Mutating a nanobody against a NUDIX hydrolase

The target is a NUDIX hydrolase from Breoghania: MKQKRQYAALPFRVAEDTVEVLLLTSRGTGRWILPKGWPKKRMAPHKLAMLEAFEEAGVKGTIAKRAIGHFHYVKRMERRPDVQCRVAVFPMHVKMVLAQWPEMDERQRSWISLTQAAGMVEEAELSTILESFSPPH

The starting nanobody, numbered sequentially like the target, is: QVQLVESGGGLVQPGGSLRLSCAASGSISRLHYVGWYRQAPGEQRESVASMNKSGTAYYADSVKGRFTISRDNAKNTVALQMNSLKPEDTAVYYCHALDLDDTEIVEYWGQGTQVTVSS

Here is the predicted structure of the unmutated complex.
């Protein structure tokens, strides 16, 4: 099985004593996932993750330049062999939540407490990233 | 830095058409999104139409089928063709562009052009 890379944003906000993260429903399956996408030519990974957060989740903020971890999943491909994806995760401190964004009709988004989010995602490695996530002070 | 200047606004009767144009001071081919927003008095600014780098267009539900966004990378212009105009389309229309900085999204806005749809 071929391995390919993706880059994801972990959009987060902090209110008083609470850290929340933004999760999306996936197309087709309705699973809870991070905004993510395939590498683009001449684009740094963290910039790609930031762009995907804008396009898929309708959020803007400050993206970290270094990933805090990665996870793997198998992406089902129509009429092609399945692909193992290695996804690097870049935290993004959300400063603005948009009422209109490119993929707003294709996905649902929800702010979810960090501890709750770890139980909602299917990938164990992603659950571990969420359990250990501590936003920069 | 990109400067955006709109033109083509004006007064038009219901059912009429207008074409807005936005001239950019720099290359628009590198921008990740270009588009148009509008704001009516007492309301929040709303997205009307946008186009990504690949040429995919997105439209607000209220304008689908009536408005068409286009761009000309050689001339560094973005246009909005507005057909079948209604009084509720009355607003100031702003040209908008989006790019990526190192760790944040950067947005550019024009000064706005008034569109008035009235008998």
């Amino acid at each position: 099985m071929k391995q390919k890379r993706q880059y994801a944003a972990l959009p987060f906000r902090v209110a008083e004593d609470t850290v929340e993260v933004l999760l999306l429903t996936s197309r087709g399956t309705g699973r809870w996932i991070l905004p993510k996408g395939w590498p683009k030519k001449r684009m740094a990974p963290h910039k790609l993750a930031m762009l995907e957060a804008f396009e898929e989740a309708g959020v803007k903020g400050t993206i970290a330049k270094r990933a805090i971890g990665h996870f793997h999943y198998v992406k089902r491909m129509e009429r092609r062999p399945d692909v193992q994806c290695r996804v690097a995760v870049f935290p993004m401190h959300v400063k603005m939540v948009l009422a209109q964004w490119p993929e707003m009709d294709e996905r649902q988004r929800s702010w979810i407490s960090l501890t709750q989010a770890a139980g909602m995602v299917e990938e164990a490695e992603l659950s571990t990233i969420l359990e250990s996530f501590s936003p920069p002070h | 830095q990109v400067q955006l200047v709109e033109s083509g606004g004006g007064l038009v009767q219901p059912g009429g058409s207008l074409r807005l144009s936005c001239a950019a001071s720099g290359s628009i081919s590198r921008l990740h999104y270009v588009g148009w927003y509008r704001q009516a008095p007492g309301e929040q600014r709303e997205s009307v139409a946008s186009m990504n780098k690949s040429g995919t267009a997105y439209y607000a539900d209220s304008v689908k089928g009536r408005f068409t966004i286009s761009r000309d990378n050689a001339k560094n212009t973005v246009a909005l063709q507005m057909n079948s105009l209604k009084p509720e389309d009355t607003a100031v229309y702003y040209c908008h562009a989006l790019d990526l900085d190192d760790t944040e999204i950067v947005e550019y806005w024009g000064q706005g052009t008034q569109v008035t749809v009235s008998s």

All structures and binding outcomes here come from computation, not from measurement.

The first trial makes Y33F in the starting design, our template. In CDR1, Tyr33 packs against the target's Phe54, Glu55 and Pro102 and hydrogen-bonds to Glu55. The result is a predicted loss. Phenylalanine keeps the packing and adds target Leu51, but cannot make the hydrogen bond. Binder Asn52 and Tyr58 bond to Glu55 instead, apparently without compensating.

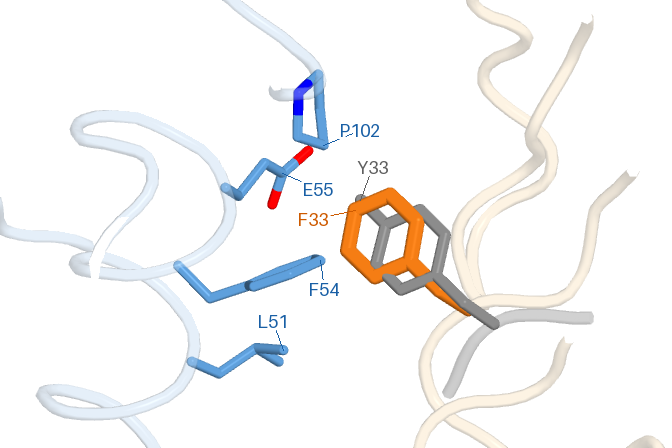
Y33F beside target Leu51, Phe54, Glu55 and Pro102, with the old side chain gray, the new orange and target residues blue. In every panel, a dashed line is a polar contact in that particular model; the description keeps to bonds found in a majority of the models.

E104A changes a CDR3 glutamate that hydrogen-bonds to target Thr62 and forms a salt bridge with Lys95. The variant scores below the template. Alanine only grazes target Met50 and Gly61, and the missing polar interactions probably explain the drop.

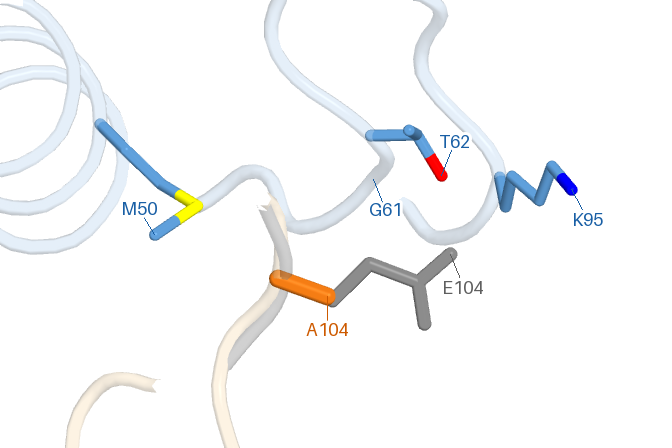
E104A with target Met50, Gly61, Thr62 and Lys95.

Next comes I105Y, at a CDR3 isoleucine lying against the target's Met50, Phe54 and Lys60. Predicted binding is essentially unchanged, and the template stays. Tyrosine keeps those partners, adds Gly61 and Met92, and hydrogen-bonds to the Met50 backbone, while binder Leu100 loses target Met43. A ring evidently fits, but extra contacts need not bring a gain.

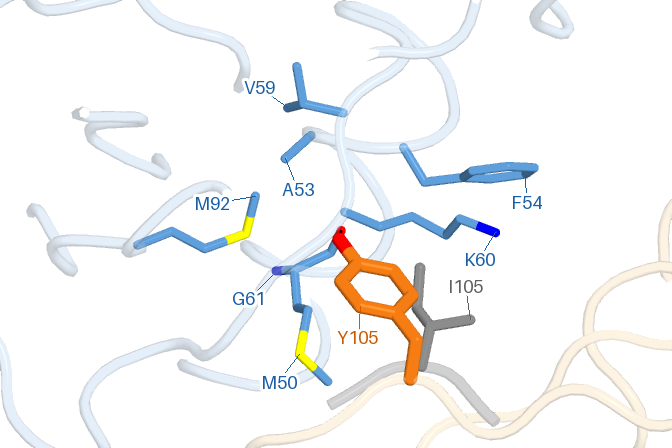
I105Y among target Met50, Phe54, Lys60, Gly61 and Met92.

Y58M replaces the CDR2 tyrosine that rests on target Pro102. The modelled interaction gets much weaker. Methionine finds no stable partner, and binder Tyr33 and Ser47 lose their packing on target Pro102 and Gln100, respectively. Aromatic rings stack well on proline, and this one may steady the surrounding interface.

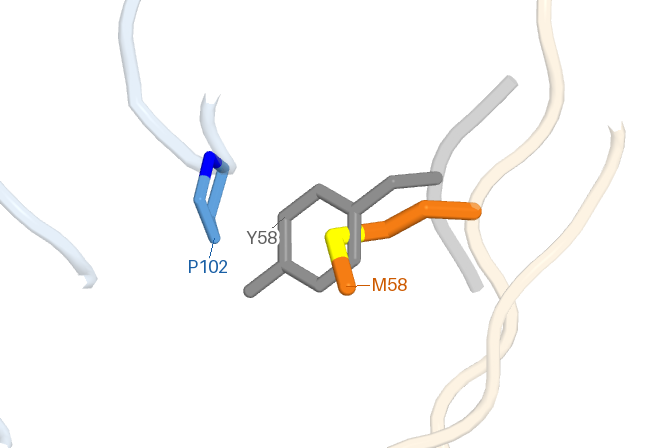
Y58M and target Pro102.

D102L and E107I are tried together in CDR3. Asp102 hydrogen-bonds to target His46 and pairs with Lys65, while Glu107 pairs with target Lys60. A large predicted loss follows, and the variant cannot be placed reliably on the target. Removing two acids that face lysines is a plausible cause, though their shares cannot be separated.

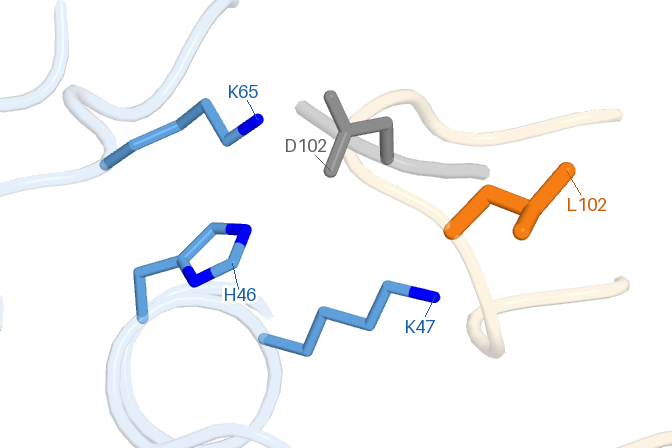
D102L, with the variant laid onto the template's pose, near target His46, Lys47 and Lys65.

Another pair is L98W with E107D. In CDR3, Leu98 touches target Phe54, and Glu107 makes the Lys60 salt bridge. This design is expected to be a far weaker binder. Yet tryptophan contacts both Leu51 and Phe54, and aspartate keeps the bridge. Binder Ser47 stops packing on target Gln100, so the bulky ring may shift the fit, but neither mutation is tested alone.

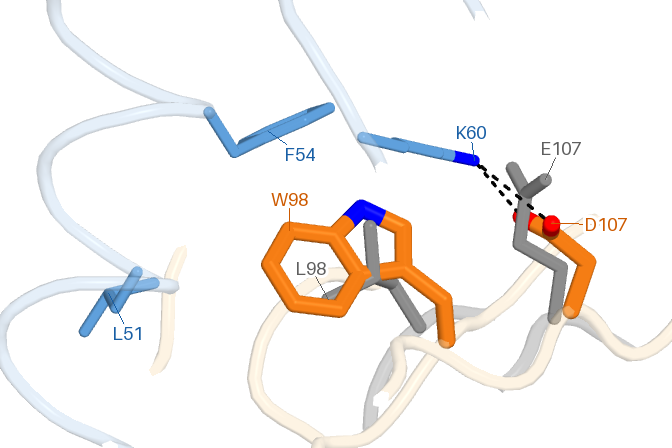
L98W and E107D with target Leu51, Phe54 and Lys60.

E107Q swaps that same partner of target Lys60 for its neutral amide. The mutation is predicted to diminish binding sharply. Glutamine still touches Lys60 but forms no salt bridge, and framework Ser47 loses its backbone hydrogen bond to target Gln100. Since the shape hardly changes, the negative charge is probably what matters.

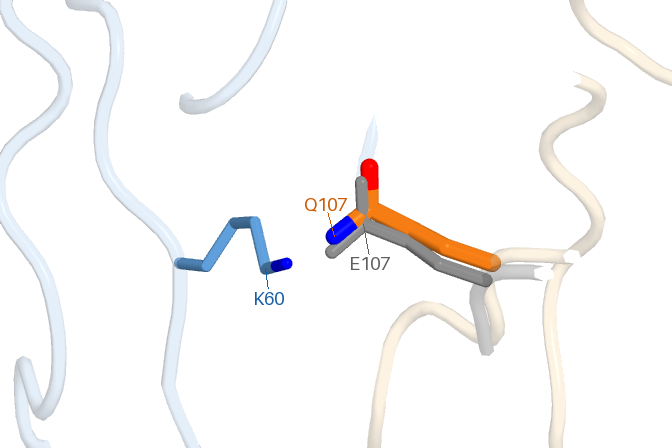
E107Q next to target Lys60.

H32S alters a CDR1 histidine that packs against Leu51 on a target helix. The variant scores far below the template. Serine scarcely reaches Leu51, suggesting that this position needs enough length to cover the leucine.

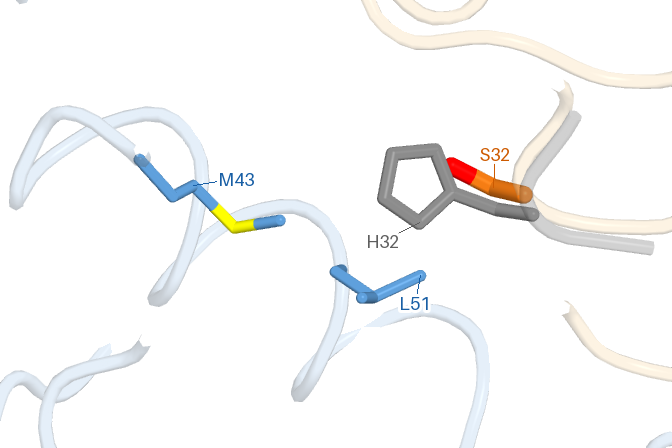
H32S with target Met43 and Leu51.

Y33M and L98G change two neighbors of target Phe54, of which Tyr33 also contacts Glu55 and Pro102. Together they give a large predicted loss. Methionine retains only Phe54, and glycine makes no lasting contact. Thinner packing and the missing Glu55 hydrogen bond could both contribute.

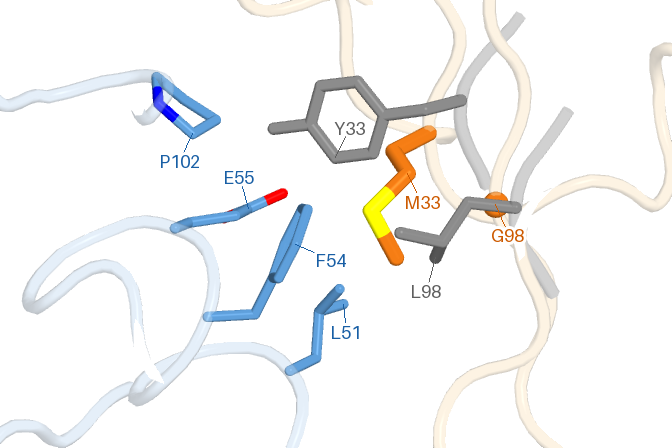
Y33M and L98G with target Leu51, Phe54, Glu55 and Pro102.

I105V trims one carbon from the isoleucine that meets target Met50, Phe54 and Lys60. The modelled interaction weakens greatly. Valine no longer reaches Lys60, and binder Tyr33 loses Phe54 and Glu55, although a little new packing appears elsewhere. Given that tyrosine is tolerated, position 105 seems to need a minimum bulk to keep the nanobody seated.

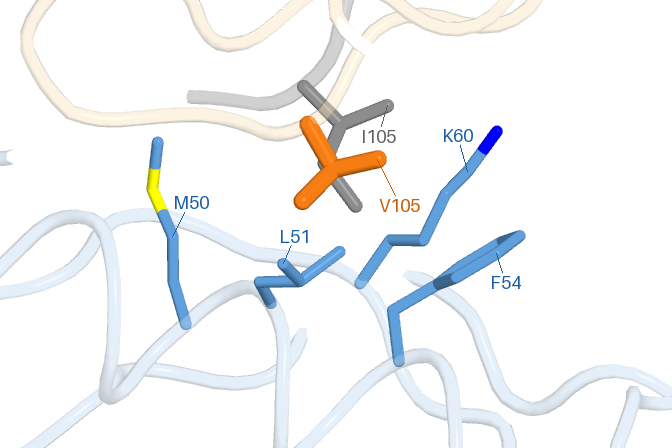
I105V with target Met50, Leu51, Phe54 and Lys60.

D102E is now combined with T103V. Asp102 engages target His46 and Lys65, while Thr103 packs on Ile63 and Lys65 and bonds backbone to backbone with Ile63, in a target strand. The pair is predicted to diminish binding. The salt bridge and backbone bonds survive and valine adds Thr62, but the side-chain hydrogen bond to His46 disappears. That, or the removal of threonine's hydroxyl, may be the cost.

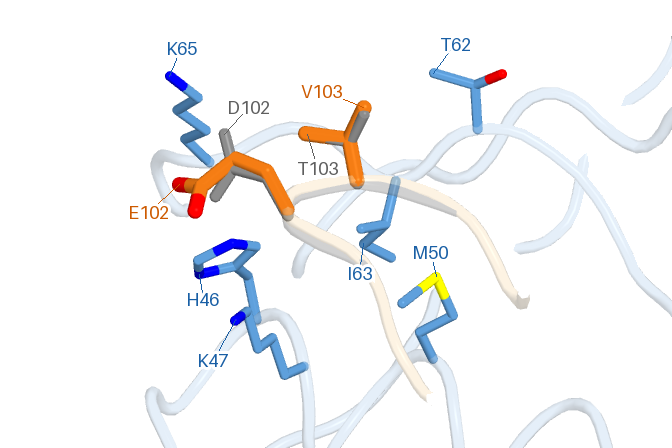
D102E and T103V near target His46, Thr62, Ile63 and Lys65.

T103D puts an acid in place of the threonine lying along target Ile63 and Lys65. The design is expected to be a much weaker binder, and its position on the target becomes uncertain. Aspartate favors strand geometry less than threonine does and adds charge between two binder acids, either of which could upset the backbone pairing.

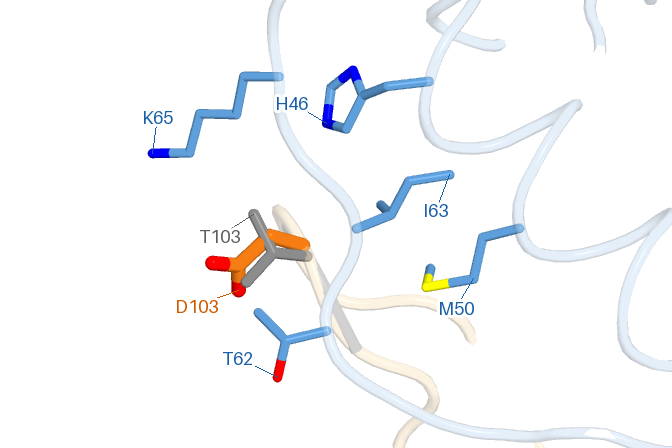
T103D near target His46, Met50, Thr62, Ile63 and Lys65.

D101W changes a CDR3 aspartate that only brushes target Lys47 and Met50. It scores below the template. Tryptophan makes no closer contact, while binder Ser47, Tyr58 and Leu100 each lose a packing partner. The large side chain may disturb how the loop sits.

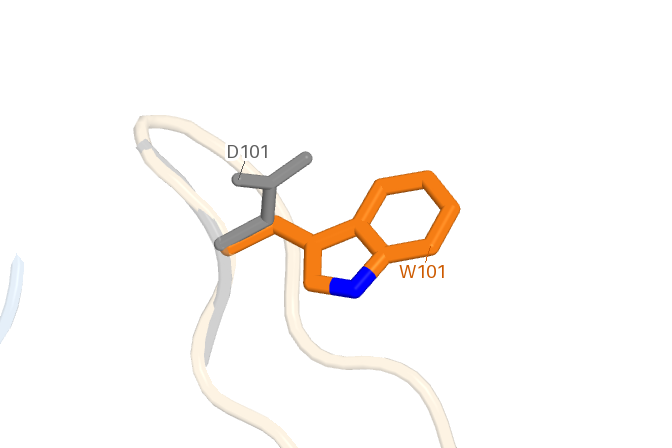
Close-up of D101W, with no target residue near enough to draw.

D101G removes that same side chain, with its faint contact to target Lys47 and Met50. This is a predicted gain, and the variant becomes the template. The contacts are unchanged and offer no explanation. Glycine may let the loop bend more comfortably, which would also fit the tryptophan result.

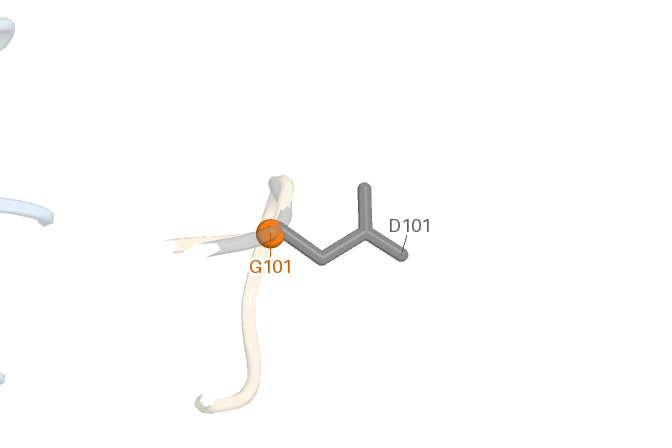
Close-up of D101G, with no target residue near enough to draw.

On this template, H32E and E107D change the residues that meet target Leu51 and Lys60, respectively. The modelled interaction gets stronger, and both mutations are kept. Glutamate, longer than serine, still packs on Leu51, and aspartate preserves the salt bridge. The contacts do not explain the gain, and neither mutation can be credited alone. Finding E107D tolerated here does cast suspicion on L98W in the earlier pair.

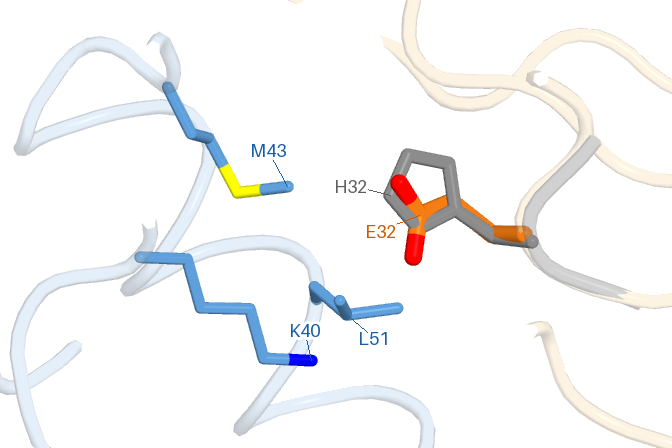
H32E with target Lys40, Met43 and Leu51.

The best design carries H32E, D101G and E107D, scores above the start, and has a confidently predicted interface: QVQLVESGGGLVQPGGSLRLSCAASGSISRLEYVGWYRQAPGEQRESVASMNKSGTAYYADSVKGRFTISRDNAKNTVALQMNSLKPEDTAVYYCHALDLGDTEIVDYWGQGTQVTVSS

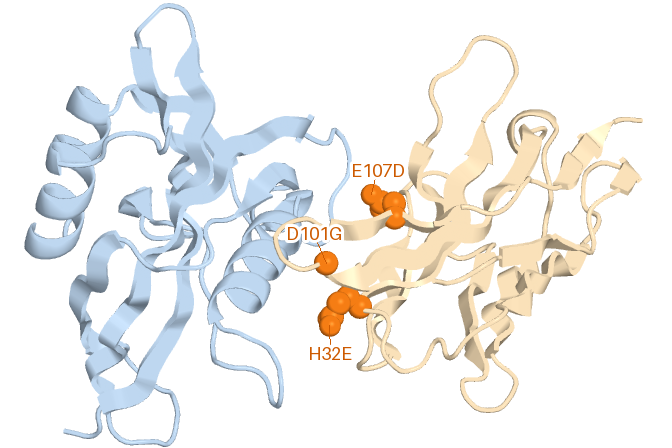
The final complex, target pale blue and binder pale orange, with side chains that differ from the start as orange spheres.

The predictions favor a binder that covers the target's helical patch of Met50, Leu51 and Phe54, using leucines at 98 and 100, isoleucine or tyrosine at 105, and a side chain at 32 long enough to reach Leu51. They favor tyrosines at 33 and 58 against target Pro102, with Tyr33 also bonding to Glu55. Along the target's lysine-rich edge, they favor acids at binder positions 102, 104 and 107, facing Lys65, Lys95 and Lys60, with Thr103 pairing its backbone to Ile63. Glycine is preferred at 101, which hardly meets the target. The changes to avoid are neutralizing those acids, shrinking residues 32 or 105, replacing either tyrosine, putting aspartate at 103, and adding tryptophan at 101 or, less certainly, at 98.